A helical minibinder against a pRiA4b Orf3-like protein

The target was a plasmid pRiA4b Orf3-like domain-containing protein from the bacterial candidate phyla: MFKGIPLIKQKVTNLDNPGNYKILDVASNLTLYRFARIIVKAFHFDFDHAFGFYNNIDDHYRSTKIFELFSDMPDVEHTPGAQGVKRFFMVSDLYKEDDTFLFLFDYGDGWRFKLEFLDDSEKVYHVPDSYYKIFESHGEDPEQYPNYD

The starting design was a minibinder of 93 residues: RRRRRRRRRRLRGRDRFLAMLLQYYLRELEKNPDNALLRRNALAVVRDILEDYPLEDGVKESVAEVIKKLKRYARNESEKRRVKEIEELLKAQ

Here is the predicted structure of the unmutated complex.
């Protein structure tokens, strides 16, 4: 039933608190949209805002590779050079030339995660293409919407 | 600084996020109904929404409208089965 799929392992670090990080295995053929959903859910956030992936972590405005949720929407102002996340680009495409990315979630609140490629599997796994596994989870996850009362 | 603003933005952000996603897929499907990958991705996104959120009644109605259009565009037994699955997920909400 399930297609054989290599897995990609990466470290995902909350840049607001670097002791808060996770080691994730994901299917290599996830779209970047579904990859973003996995990252957000792994940190116990609601997946409810726009996001992007940027290969220049220190200054994402200077990135040469940019993938944004709404780059392919006619009613939204587009970042020049940004590519889509919903159809063509997969996790395996992300790490072809770069081994680190910034994942920026919610442009108003500015949640920043560093993605670091670790390894890809030598063999294929017969799992659904939505498959992921949190191999390690470190530190306390932040509250996305804390109550200030 | 951002903690108080995150609370207020949660309510507005979710509705806008869902509206923009649904609008994207409806527009693209109307332009390109024969694109099999687009049909499959649209079905997957609707399923993800139904799994991710307890939906308010107004949002449920919008999702139901999208599912009706996806049902019109389904071209094979796999897609028809996926439509049936998401109809059942919506019903279970």
């Amino acid at each position: 039933m399930f297609k054989g799929i290599p897995l990609i392992k990466q470290k995902v670090t909350n840049l607001d608190n670097p002791g808060n990080y996770k080691i994730l295995d994901v299917a290599s053929n996830l779209t970047l949209y579904r990859f973003a959903r996995i990252i957000v859910k792994a940190f116990h956030f609601d997946f409810d805002h726009a996001f992007g992936f940027y290969n220049n972590i220190d200054d994402h405005y200077r990135s040469t590779k940019i993938f944004e949720l709404f780059s392919d929407m006619p009613d939204v102002e587009h970042t020049p050079g940004a590519q889509g996340v919903k159809r063509f680009f997969m996790v395996s495409d992300l790490y072809k030339e770069d081994d680190t990315f910034l994942f920026l979630f919610d442009y108003g609140d500015g949640w920043r995660f560093k993605l670091e490629f670790l390894d890809d599997s030598e063999k294929v796994y017969h799992v659904p293409d939505s498959y992921y596994k949190i191999f390690e989870s470190h530190g306390e996850d932040p509250e996305q919407y804390p109550n200030y009362d | 600084r951002r903690r108080r603003r995150r609370r207020r933005r949660r309510l507005r952000g979710r509705d806008r996020f869902l509206a923009m996603l649904l609008q994207y897929y409806l527009r693209e499907l109307e332009k390109n109904p024969d694109n099999a990958l687009l049909r499959r991705n649209a079905l997957a996104v609707v399923r993800d929404i139904l799994e991710d959120y307890p939906l308010e009644d107004g949002v449920k109605e919008s999702v139901a409208e999208v599912i009706k259009k996806l049902k019109r565009y389904a071209r094979n037994e796999s897609e028809k089965r996926r439509v049936k699955e998401i109809e059942e997920l919506l019903k279970a909400q």

The site combined a helical face of the target, carrying Y33 and the basic R34, R37 and K41, with loops around F47, F70, K86 and Y145. The binder's first helix laid F17, M20, L21 and Y24 across this surface, its second presented acidic side chains to the basic face, and its arginine-rich N-terminal loop reached target Y145 and Y148. All structures and binding outcomes described here were computed, not measured. Each step was compared with the reference, meaning the best design up to that point.

Under the R10N substitution, interaction with the target was predicted to be disfavoured. The arginine, in the first helix, had formed a salt bridge with target D46 and rested against target Y145. Asparagine is shorter and uncharged, so it probably served neither partner well, although the variant could not be placed reliably enough to show this.

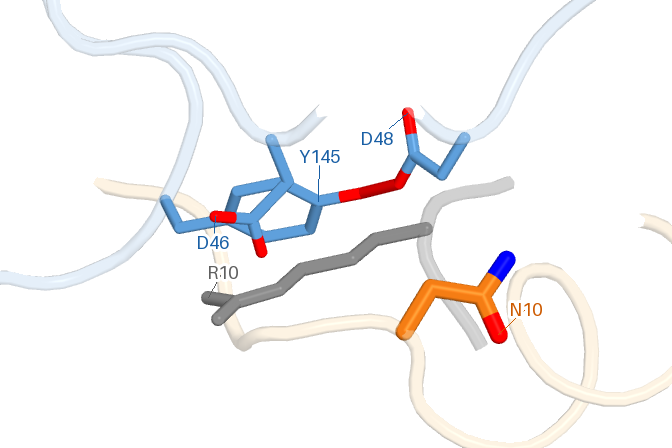
R10N beside target D46, D48 and Y145, with the old side chain in gray, the new one in orange and target residues in blue. These views use one predicted model apiece and draw its polar contacts as dashes; only those that persist from model to model count as bonds in the text.

Introducing A44R into the second helix sharply lowered the predicted affinity. The alanine had only grazed target R34, and the variant had no dependable binding geometry. A long cationic side chain beside a target arginine may have brought both crowding and repulsion.

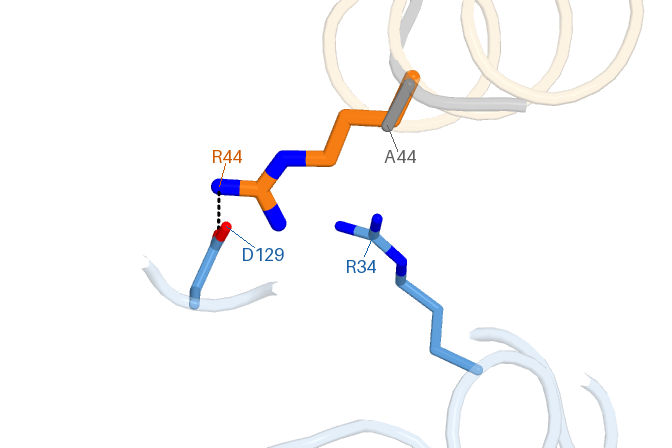
A44R with target R34 and D129.

The computed effect of R3F on binding was an improvement, and this variant became the reference. In the N-terminal loop, the arginine had lain against target Y148, whereas the phenylalanine met target N147. Binder R10 meanwhile lost its salt bridge to target D46, which suggested that the bridge was dispensable. The contacts did not clearly explain the gain.

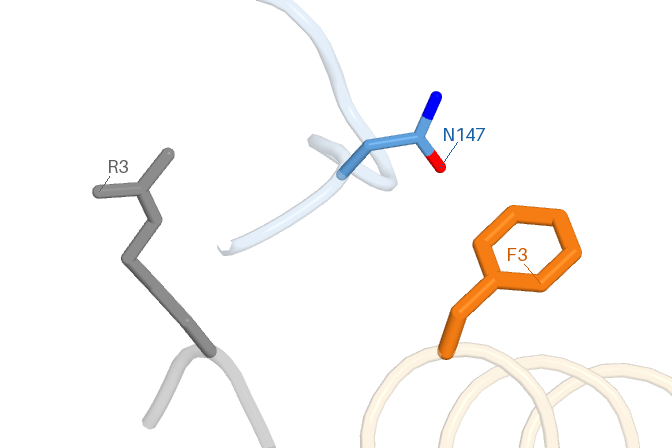
R3F near target N147, with the old binder laid onto the new pose.

In the variant combining F17G and A44L, modelled binding was far weaker than in the reference. Binder F17 had nestled among target F47, D48, H49 and L69. Glycine removed that ring and tends to loosen helices, while leucine added bulk near target R34. No trustworthy complex emerged, and the two effects could not be separated.

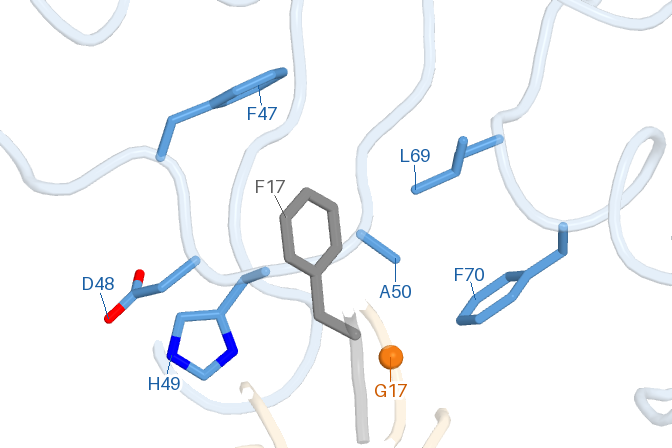
F17G among target F47, D48, H49, A50, L69 and F70.

With F17L and Y53Q in place, the binder was expected to bind much less well. Its position on the target became uncertain. Leucine kept position 17 hydrophobic but lacked the flat ring, and glutamine replaced a loop tyrosine that had hydrogen-bonded to the backbone of target F47. Either change could have loosened the hold on the same target loop.

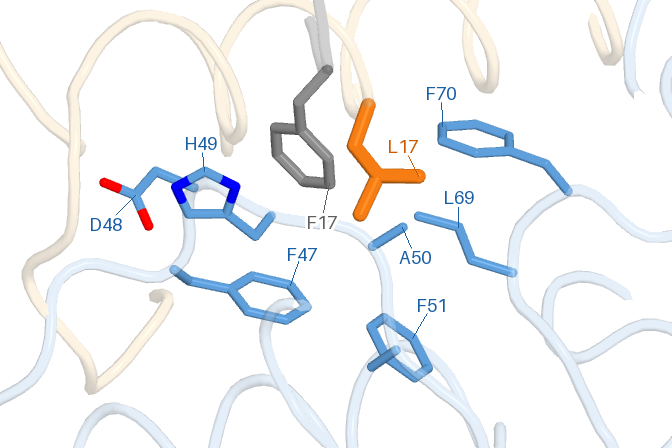
F17L near target F47, H49, F51, L69 and F70, with the variant laid onto the earlier design's pose.

Under F17I alone, the interaction was predicted to be strongly disfavoured. Again no reliable arrangement was found, and here the loss belonged to a single position. Hydrophobicity was apparently insufficient: a branched aliphatic side chain probably could not cover target F47, D48, H49 and L69 as the broad phenyl ring had.

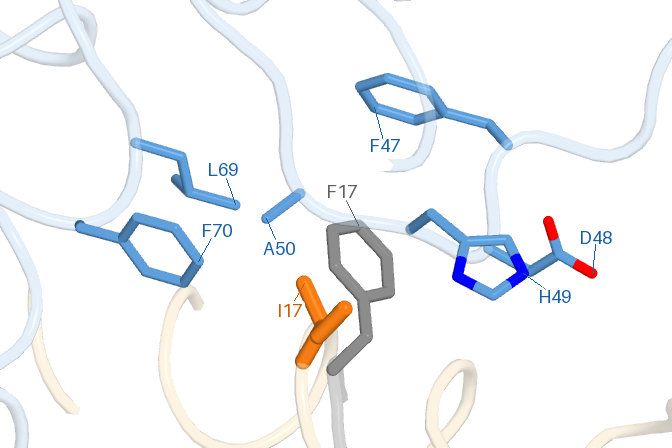
F17I among target F47, D48, H49, A50, L69 and F70.

Introducing L38G lowered the computed affinity. The leucine, in the second helix, had leaned on target R87, whereas glycine made no lasting contact. Elsewhere, binder L21 gained target F70, but binder R6 left target Y148 and binder E28 approached the like-charged target D72. Lost packing and a more flexible helix were both plausible causes.

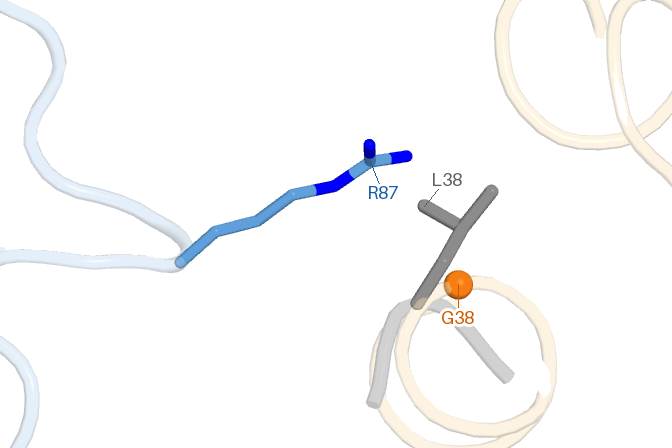
L38G beside target R87.

The predicted effect of G13E, judged against the reference, was an improvement, and it was carried forward with R3F. The glycine had scarcely reached target D48, while the glutamate formed a hydrogen bond with target H49. The substitution thus added a polar contact beside the surface covered by binder F17, and it may also have steadied the first helix, since glutamate favours helical structure more than glycine does.

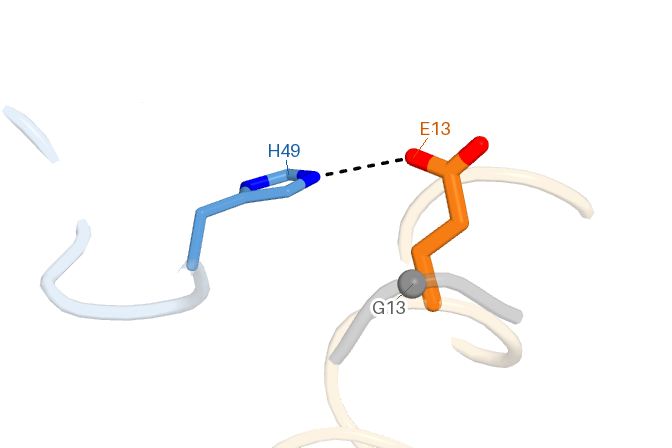
G13E beside target H49.

In the variant carrying R6S and R10Q, modelled binding was about as strong as in the reference, which was retained. Serine gave up the hydrogen bond from binder R6 to the backbone of target P146, while glutamine preserved the contact of position 10 with target Y145. Its greater length may explain why it held a contact that asparagine apparently could not, though opposing effects within the pair remained possible.

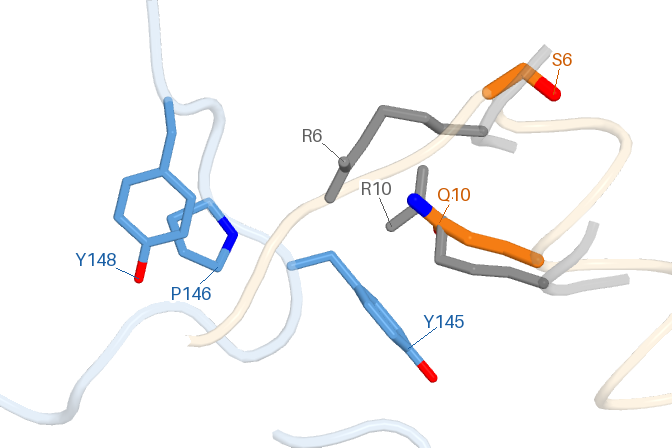
R10Q and R6S with target Y145, P146 and Y148.

With Y24K and D48S in place, the binder was expected to bind far worse. Binder Y24 had hydrogen-bonded to target D72 and lain against target D72, M73 and K86, while binder D48 had formed salt bridges from the second helix to target R34 and R37. The step removed both an aromatic surface and a complementary charge, leaving no well-defined complex and no way to apportion the loss.

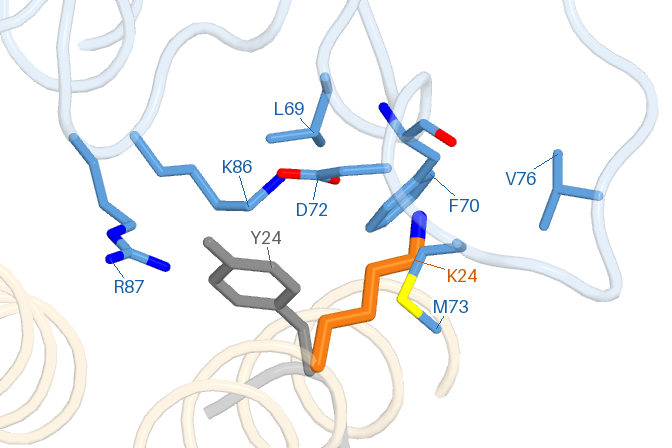
Y24K near target F70, D72, M73, K86 and R87, with the variant laid onto the earlier design's pose.

Under E28R, association was predicted to be heavily disfavoured. In the reference, this glutamate of the first helix formed a salt bridge with target R87. Reversing its charge presumably turned attraction into repulsion, and the binder no longer took up a credible position.

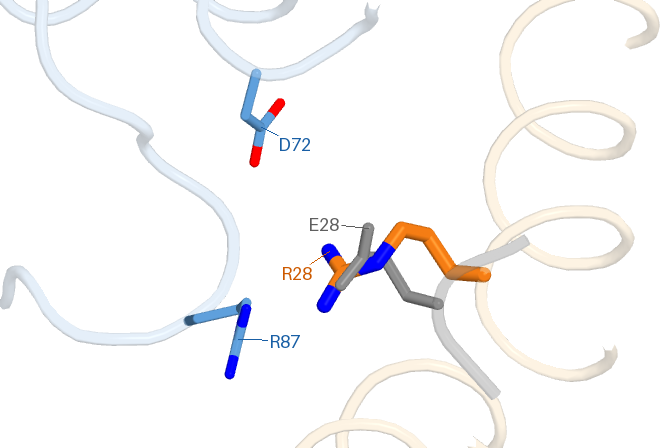
E28R with target D72 and R87.

Introducing Y25W greatly lowered the modelled affinity. The tryptophan, in the first helix, kept the tyrosine's contact with target K86 and added target Y33, but the binder shifted. Its L21 reached target L69, its Y24 exchanged packing against target D72 for target F70, and its E28 came close to the negative charge of target D72. The larger ring seemed to gain its contact at the expense of its neighbours' alignment.

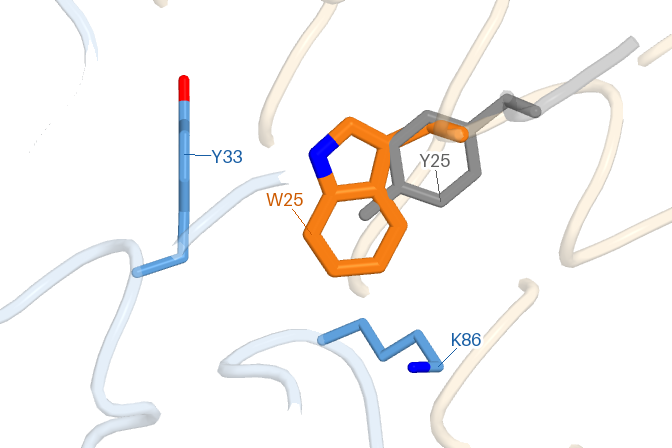
Y25W with target Y33 and K86.

The computed effect of M20E on binding was a large reduction. The methionine had extended from the first helix onto target F70, and the variant could not be positioned with confidence. A carboxylate is costly to strip of water, and a phenyl ring would offer little in return.

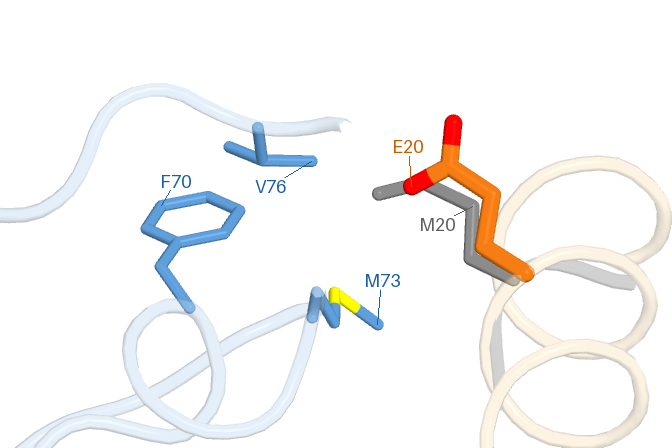
M20E with target F70, M73 and V76.

In the variant with R14K and M20L, predicted binding was stronger than in the reference, and both substitutions were kept. Lysine maintained the contact with target D48, leucine maintained that with target F70, and binder Y24 gained a hydrogen bond to target R87. Leucine, unlike glutamate, preserved the nonpolar character of position 20, but neither substitution was tried alone, so the gain belonged to the pair.

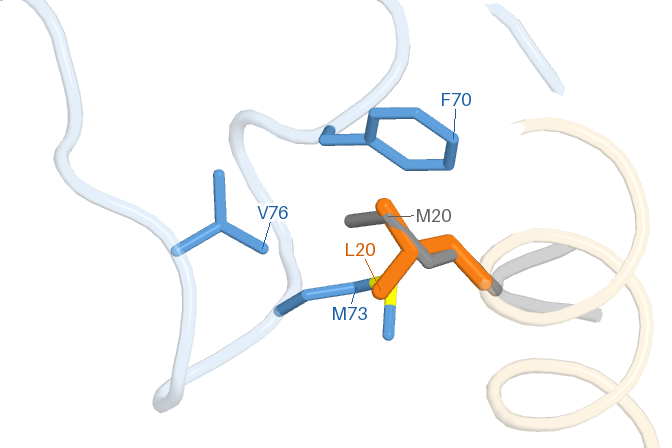
M20L with target F70, M73 and V76.

With R6S added by itself, the binder was expected to bind better, and this variant became the reference. By then the arginine only brushed target Y148. Serine made no persistent contact, and binder Y24 lost its hydrogen bond to target R87, so the contacts did not account for the gain. The earlier neutral result with R10Q might have reflected a cost of that glutamine or simply a different background.

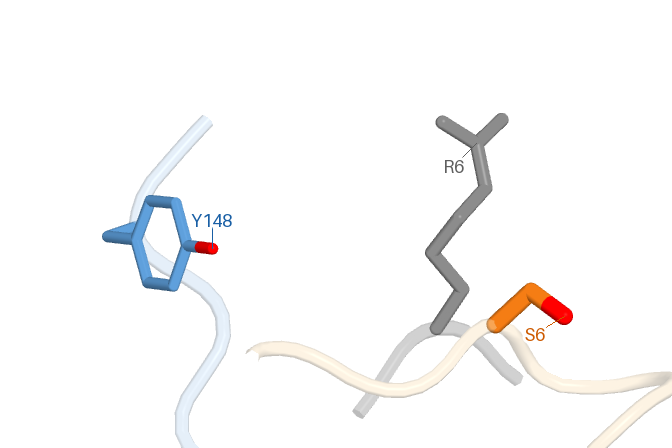
R6S beside target Y148.

Under Y24S, the interaction was predicted to be strongly disfavoured. The serine nevertheless touched target F70 and M73 and hydrogen-bonded to target D72 and K86, while binder L21 and R27 gained target L69 and P74, respectively. These additions apparently could not replace an aromatic ring spread across target D72, M73 and K86.

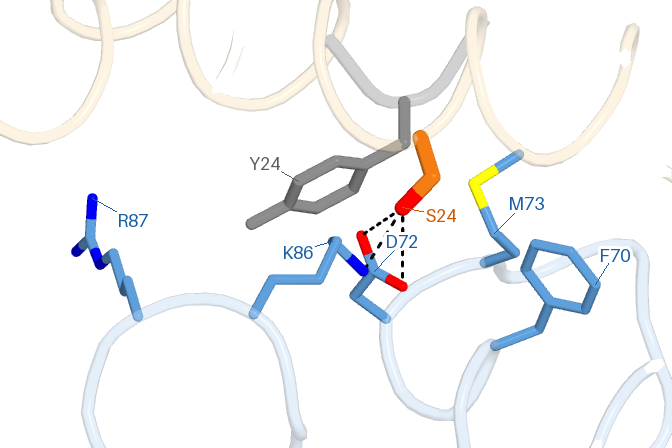
Y24S among target F70, D72, M73, K86 and R87.

Introducing E28D sharply lowered the computed affinity. The shorter acid paired with target K86 instead of R87 and sat near the like-charged target D72. Binder Y24 gained target F70, but binder N41 lost its hydrogen bond to the backbone of target K86. Together with E28R, this suggested that position 28 needed both the charge and the reach of glutamate.

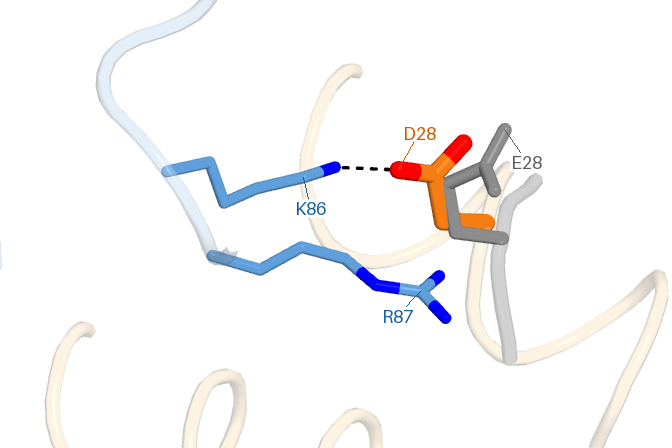
E28D with target K86 and R87.

The best design overall carried R3F, R6S, G13E, R14K and M20L, and was predicted to bind far better than the start, with a confidently modelled interface. Its sequence was: RRFRRSRRRRLREKDRFLALLLQYYLRELEKNPDNALLRRNALAVVRDILEDYPLEDGVKESVAEVIKKLKRYARNESEKRRVKEIEELLKAQ

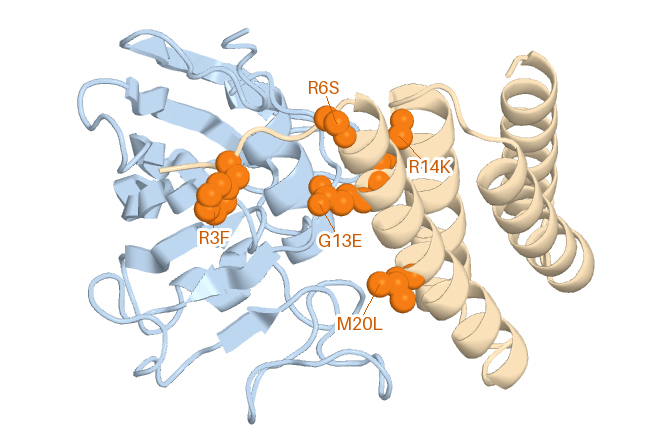
The final complex, with the target in pale blue, the binder in pale orange and the side chains that differ from the start as orange spheres.

For this target, the predictions favoured an aromatic and nonpolar core on the binder's first helix: phenylalanine at 17 against target F47, D48, H49, L69 and F70, tyrosine at 24 across target D72, M73 and K86, and a nonpolar residue such as leucine at 20 against target F70 and V76. Around that core they favoured glutamate at 13 for target H49, glutamate at 28 and leucine at 38 for target R87, tyrosine at 25 for target K86, and a long side chain at 10 for target Y145.

Other contacts in the final model were never tested individually. Binder D48 and D52 paired with the basic face formed by target R34, R37 and K41, binder L21 and V45 met target Y33, and binder N41 and Y53 hydrogen-bonded to the target backbone. Binder R2, R4 and R5 formed salt bridges with acidic target loops bearing D16, D106, D109 and D149.

The predictions argued against removing the rings at binder positions 17 and 24, placing an acid at 20, enlarging 25 to tryptophan, reversing or shortening the acid at 28, reducing 38 to glycine, or putting arginine at 44. Even conservative substitutions were costly in the models where shape and reach appeared to matter, and new contacts did not by themselves signal better predicted binding.